Editing a nanobody against an ArnR1-like protein

The target is an ArnR1-like winged helix-turn-helix domain-containing protein from unclassified Nitrososphaerota.

Target sequence: MKDKKLKIHQEPNTKQIIHKKRQPKRIDLSIISRLLQSLYYNSGIKKTKIAIKCNLSYDKCVLYLNWLEMMELIERQKDEDGFETIVLSQRGSELYKRKLGDN

Starting nanobody, numbered sequentially along the chain: QVQLQESGGGLVQAGGSLRLSCTTSGFTSGRGVMSWFRQAPGEEREFVGAISRRTGKTYYADSVKGRFTISRDNAKNTFYLQMNSLKTEDTAVYYCAAFVLYISSSGGAYLEQYWGQGTQVTVSS

Here is the predicted structure of the unmutated complex.
């Protein structure tokens, strides 16, 4: 496989005292790796626990989980009490095992 | 190579509607996320909404939910942002973006980002 990297991205250079809670300006692969790893070893946990385990604010965790769902790397389920829980999809589990995992 | 081109921006009165188009080419996979962002003068770039390329699942920022709709025409390789009930605060440059997961034959995984050049939307009172 050719290691082809044609990337066009815009990263606004911003530094502001007042910060708004917003979607990430770019996707941080280290955060994705931490989320996939946490979900690989801790299937079916709630979003608040994921945020704690991954050392992320809740808002940032939710944003990245939305991205992972759109990428088909996670699925949302409900536990016995009706609370939303998160599991890796088959594709997410495969991705973690192949390259984004540190093992 | 992936290329994105926005079109359909312009001047519109408050309460009106406008549809933006993002024409895409060069994708090697049907997976990934297509997204709209916007940037008003003096502001940081802001997420508007996204759609999964394969599943069609959508997400929207709270500020546009119920007013904006993202859709796709696979035959035209085109991705749309339908904007209804426009407000003056929707005035911004709108950018189409693609986020693509690429897995090499050697097993490496790469998340690539692609951005269009932007199209201006101006909402007058």
């Amino acid at each position: 496989m050719k290691d082809k990297k044609l990337k066009i991205h815009q990263e606004p250079n911003t530094k502001q005292i007042i910060h708004k809670k917003r979607q990430p300006k770019r996707i941080d692969l280290s955060i994705i790796s931490r989320l996939l790893q946490s979900l690989y070893y801790n299937s079916g946990i709630k979003k608040t626990k994921i945020a704690i385990k991954c050392n992320l604010s809740y808002d940032k965790c939710v944003l990245y989980l939305n991205w992972l769902e759109m990428m088909e790397l996670i699925e949302r389920q409900k536990d016995e009490d009706g609370f939303e829980t998160i599991v890796l999809s088959q594709r997410g589990s495969e991705l973690y095992k192949r390259k984004l995992g540190d093992n | 190579q992936v290329q994105l081109q926005e079109s359909g921006g312009g001047l519109v009165q408050a309460g009106g509607s406008l549809r933006l188009s993002c024409t895409t080419s060069g994708f090697t996979s049907g997976r990934g996320v297509m997204s709209w962002f916007r940037q008003a003068p003096g502001e940081e770039r802001e997420f508007v909404g996204a759609i999964s390329r394969r599943t069609g699942k959508t997400y929207y920022a709270d500020s546009v939910k119920g007013r904006f709709t993202i859709s796709r025409d696979n035959a035209k390789n085109t991705f749309y942002l339908q904007m209804n009930s426009l407000k003056t605060e929707d005035t911004a440059v709108y950018y189409c973006a693609a986020f693509v997961l690429y897995i090499s034959s050697s097993g490496g995984a790469y998340l690539e980002q692609y951005w269009g050049q932007g199209t201006q939307v101006t909402v007058s009172s």

All structures and binding effects here are computed, not measured, and may be mistaken.

The first step edits the binder's CDR2, Y to W at position 59, and predicted affinity is level with the parent sequence, the best design so far. Y59 rests against target N66 and M70 and hydrogen-bonds to E69. Tryptophan keeps only M70, and binder S52 loses its hydrogen bond to the M70 backbone. The contacts do not explain why these losses are tolerated. Only improvements are carried forward, so Y59 stays.

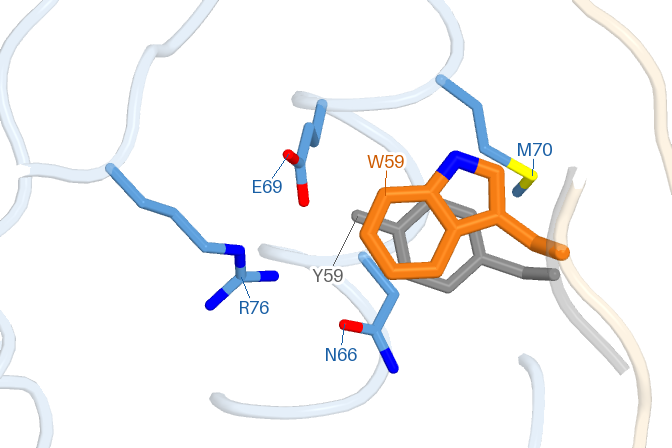
Y to W at position 59, with the old side chain gray, the new one orange, and target N66, E69, M70 and R76 blue. The close-ups each come from a single predicted structure, whose polar contacts are dashed; the text follows the consensus of the predictions, so the two can differ.

Following S to F at position 29, S to A at 52, S to P at 105 and Y to V at 110, the binder is expected to hold as tightly as the parent sequence. Of these, only S52 has a steady target contact. Alanine lacks the hydroxyl that bonds to the backbone of target M70, so that bond appears dispensable here.

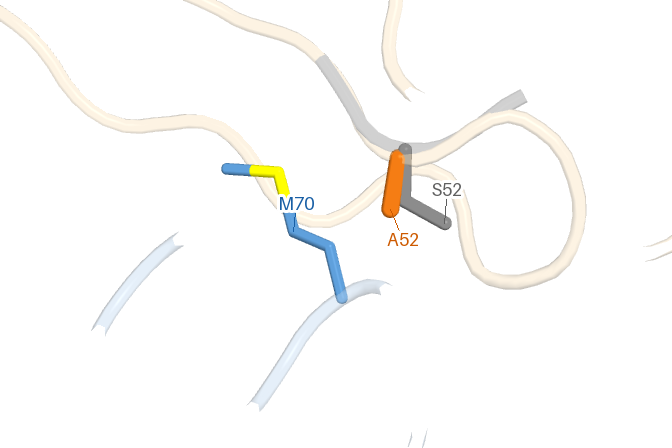
S to A at position 52 beside target M70, with the old binder laid onto the new pose.

With S to L at both 104 and 105 in CDR3, the affinity prediction is flat. Neither serine engages the target steadily, and the leucines merely graze it around R98 and K99, probably burying too little surface to matter.

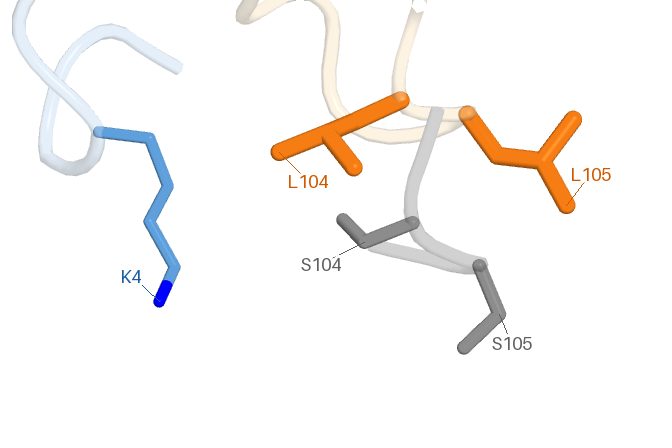
S to L at positions 104 and 105 with target K4, the old binder laid onto the new pose.

Placing S to E at position 35, S to M at 52, Y to R at 102 and S to M at 105 in the parent sequence seems unfavorable to predicted binding. Beforehand, only S52 holds the target, at M70. The variant cannot be placed reliably, so its contacts are unknown and no single edit can be blamed.

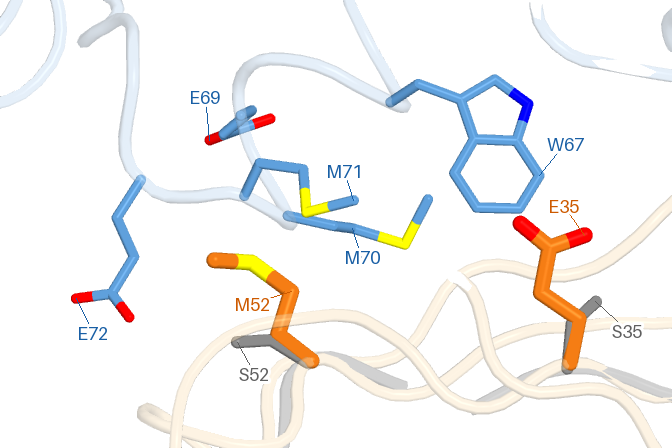
S to M at position 52 and S to E at 35, laid onto the earlier pose with target W67, E69, M70, M71 and E72.

The variant with R to Y at position 31, S to G at 52, I to V at 103 and S to P at 105 is predicted to bind about as well as the parent sequence. In CDR1, R31 forms a salt bridge with target E72 but lies near the like-charged target R91. Tyrosine gives up the bridge and hydrogen-bonds to R91, plausibly an even trade. Binder G52 loses the bond to target M70, while V103 keeps target L95 and adds R98.

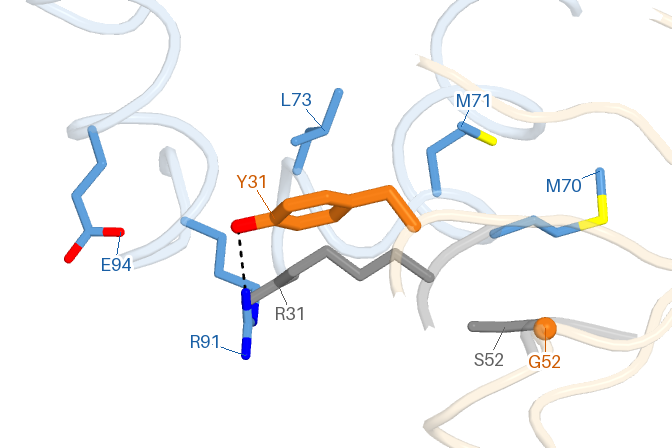
R to Y at position 31 and S to G at 52 with target M70, M71 and R91, the old binder laid onto the new pose.

Taking just R to Y at position 31 and S to P at 105 gives parity in predicted affinity. This time Y31 only brushes target E72, and P105 has no steady contact. The pose shifts, bringing binder R45, F47 and L111 against target P24, L63 and I32 respectively, which may offset the lost salt bridge.

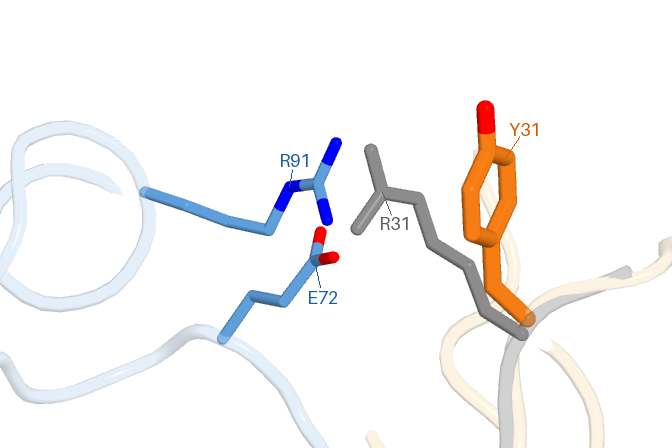
R to Y at position 31 with target E72 and R91.

After G to Y at position 108 in CDR3, the binder is modelled as binding just as tightly as the parent sequence. Neither residue finds a steady partner. Elsewhere, binder L101 and L111 gain target L73 and I8 while S52 leaves target M70, changes that may cancel.

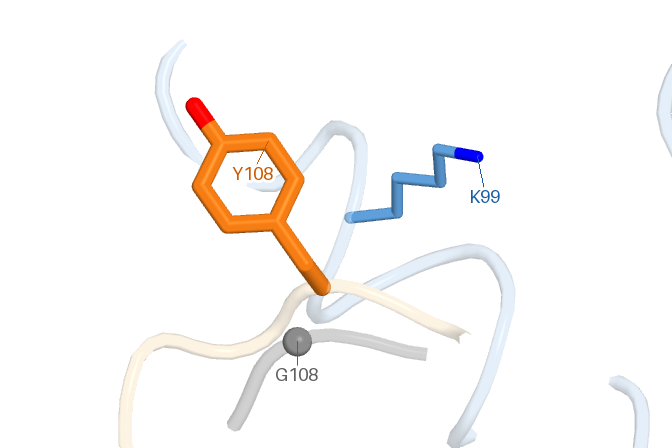
G to Y at position 108 with target K99.

For K to H at position 57 with S to M at 105, the affinity prediction is down. K57 in CDR2 forms a salt bridge with target E69, which a mostly neutral histidine would struggle to keep. Yet that bridge also disappears in the second step without penalty, and this variant has no reliable pose to inspect. Both variants containing M105 fare worse, but neither isolates it.

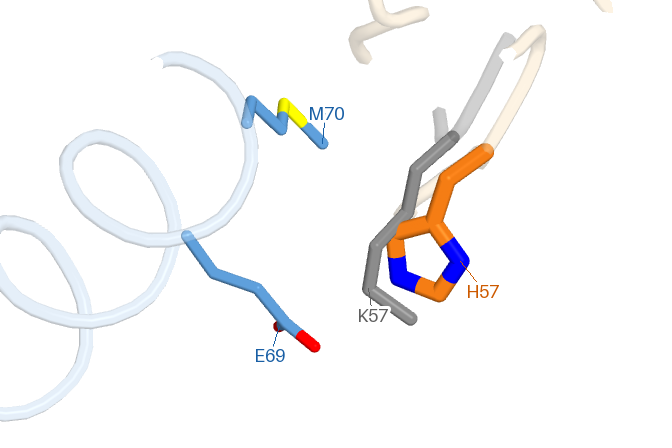
K to H at position 57 with target E69 and M70.

It seems that A to L at position 50 in CDR2 is inconsequential for predicted binding. Alanine touches target M70, and leucine reaches W67 as well. However, binder S52 and Y59 lose their hydrogen bonds as the pose moves, so the added nonpolar contact may come at its neighbors' expense.

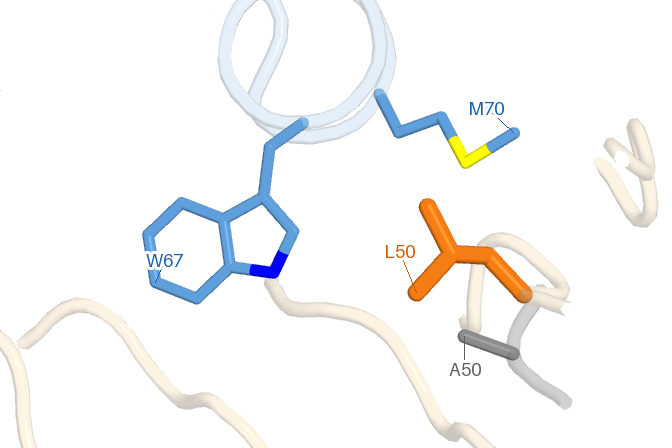
A to L at position 50 with target W67 and M70.

A variant with V to L at position 33, Y to L at 59, S to Y at 105 and Y to I at 110 is expected to bind about as well as the parent sequence. In CDR1, L33 covers the same target patch as valine: W67, M70 and M71. Binder L59 retains only target M70, from which binder A50 and S52 withdraw. Y105 has no steady partner, and I110 skims target H9. Keeping the nonpolar patch covered may be enough here.

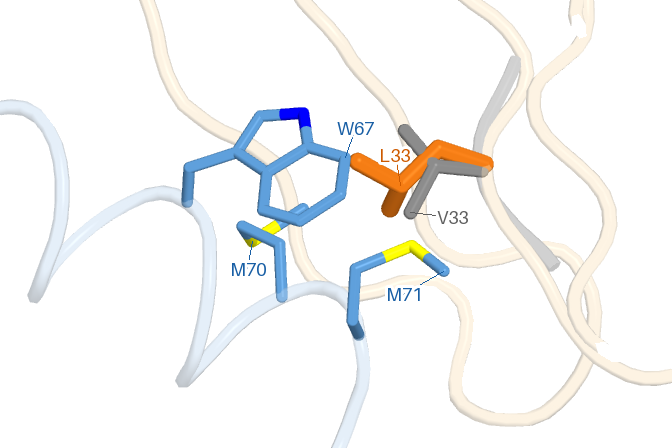
V to L at position 33 with target W67, M70 and M71, the old binder laid onto the new pose.

Combining G to R at position 108 with Q to E at 113, both in CDR3, gives a predicted affinity gain. Q113 already lies against target R26, and glutamate turns that contact into a salt bridge. R108 lightly touches target residues R98 through D102, where glycine has no steady contact, and binder L101 gains target L73. The charge pairing is a plausible cause, though neither edit is tested alone. This variant becomes the parent sequence.

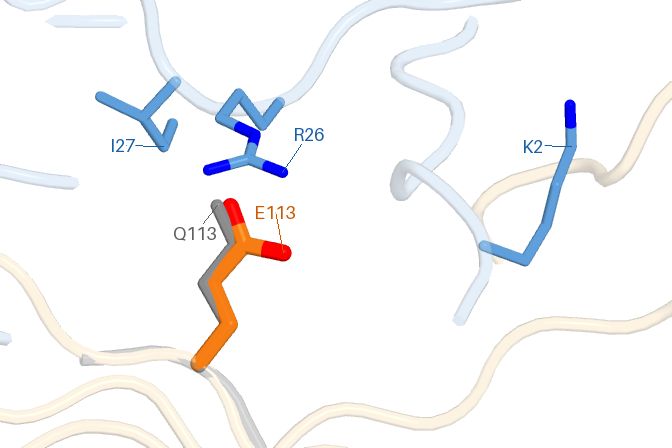
Q to E at position 113 with target K2, R26 and I27, the old binder laid onto the new pose.

Following F to S at position 99 in CDR3, the binder is predicted to hold the target more tightly. Both side chains contact target W67, and binder L101 actually loses target M71 and L73, so the contacts do not explain the gain. A smaller residue may let the loop settle more comfortably beside the tryptophan. S99 joins the parent sequence.

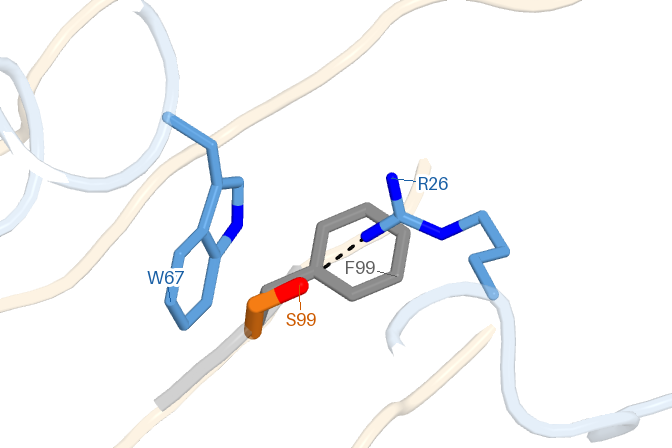
F to S at position 99 with target R26 and W67, the old binder laid onto the new pose.

With I to V at position 51 in CDR2 and Y to V at 110 in CDR3, the affinity prediction goes down. Position 51 only grazes target M70 before and after, and position 110 has no steady contact in either form. The pose shifts, but the contacts offer no clear cause, and both edits are set aside.

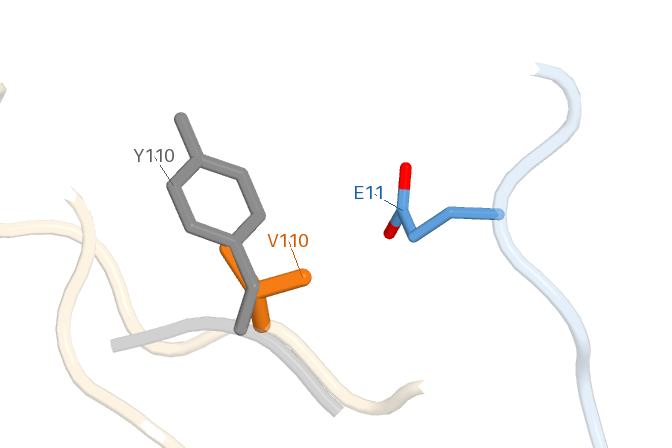
Y to V at position 110 with target E11, the old binder laid onto the new pose.

Placed together in the parent sequence, R to N at position 31, M to L at 34, V to S at 100 and Y to V at 110 appear favorable to predicted binding. N31 replaces the salt bridge with hydrogen bonds to target E72 and the M70 backbone, and it puts no positive charge beside target R91. Binder S100 lightly touches target W67 and M71, while L34 and V110 have no steady contacts. Binder S99 gains a hydrogen bond to target W67, and E113 settles against target I27. Relief of repulsion and the new bonds may contribute, but the credit belongs to the group. All four edits are carried forward.

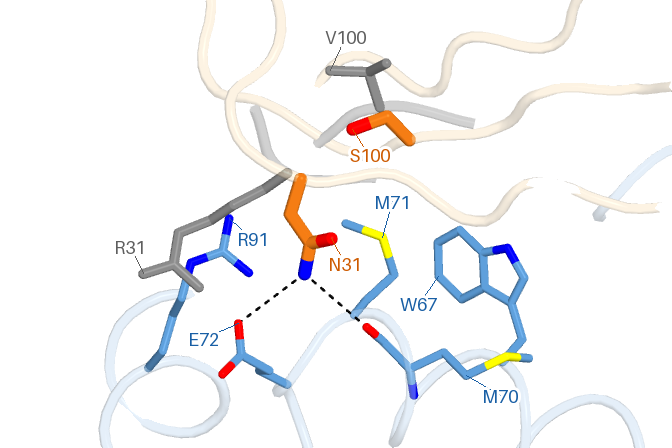
R to N at position 31 and V to S at 100 with target W67, M70, M71, E72 and R91.

The variant with V to I at position 33 is predicted to bind far less avidly than the parent sequence. Valine nestles against target W67, M70 and M71, whereas isoleucine yields no dependable pose. Equally large leucine is tolerated in an earlier combination, so size alone is an unlikely cause. Isoleucine's branching may fit poorly, or the edited interface may leave less room. V33 stays.

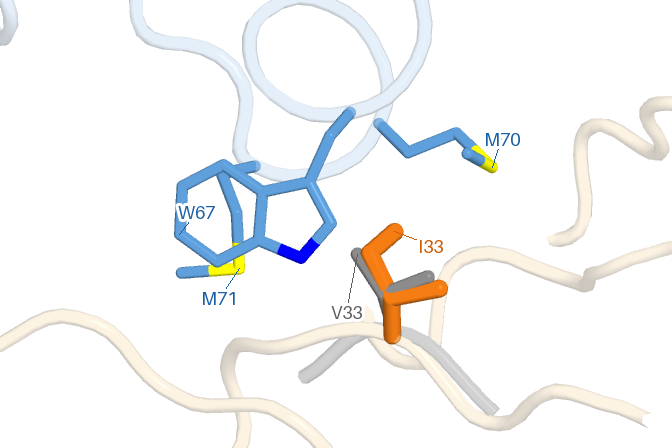
V to I at position 33, laid onto the earlier pose with target W67, M70 and M71.

Pairing Y to I at position 59 with V to A at 110 gives a large predicted affinity loss. In this parent sequence, Y59 lies against target N66, E69 and M70 and hydrogen-bonds to E69 and R76. Isoleucine keeps only M70, and binder N31 and S52 lose their hydrogen bonds too, although K57 regains its bridge to target E69. Position 110 has no steady contact either way. Since earlier replacements of Y59 are tolerated, the interface may have come to rely on it, but this step does not separate the two edits. Neither is kept.

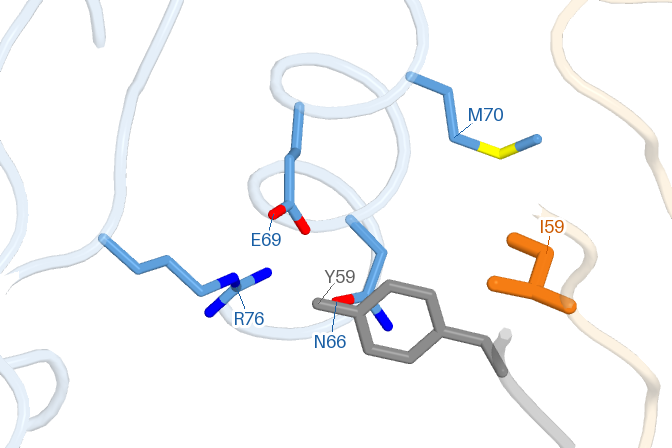
Y to I at position 59 with target N66, E69, M70 and R76.

The best design overall carries N31, L34, S99, S100, R108, V110 and E113. It is predicted to bind far better than the starting nanobody, and its interface is modelled with confidence.

Final sequence: QVQLQESGGGLVQAGGSLRLSCTTSGFTSGNGVLSWFRQAPGEEREFVGAISRRTGKTYYADSVKGRFTISRDNAKNTFYLQMNSLKTEDTAVYYCAASSLYISSSGRAVLEEYWGQGTQVTVSS

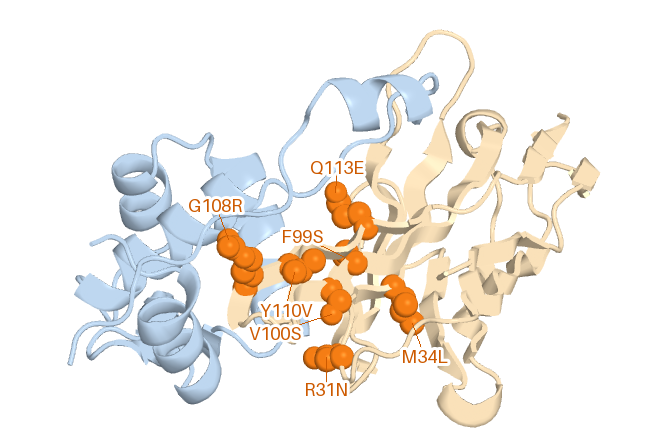
The final complex, with the target pale blue, the binder pale orange and the side chains that differ from the start as orange spheres.

The predictions favor a close fit around the target's nonpolar W67, M70 and M71. The binder supplies this with compact V33 and A50, and with a small polar S99 that hydrogen-bonds to W67. Serine at 99 is the only improvement shown by a single edit. Around this patch, the favored design uses hydrogen-bonding side chains: N31 for target E72 and the M70 backbone, S52 for that same backbone, and Y59 for target E69 and R76.

Complementary charges and nonpolar CDR3 contacts complete the modelled interface. Binder R54 pairs with target E72, E113 pairs with target R26, and R108 hydrogen-bonds to target H9. Binder L101 and I103 cover target L95, while L111 meets target I27, L29 and W67.

The predictions argue against isoleucine at binder position 33 and phenylalanine at 99. More tentatively, they discourage a positive charge at 31, methionine at 105, and removing Y59 once its hydrogen-bond network is in place. Simply adding bulky nonpolar or aromatic groups at 50, 104, 105 or 108 brings no predicted benefit.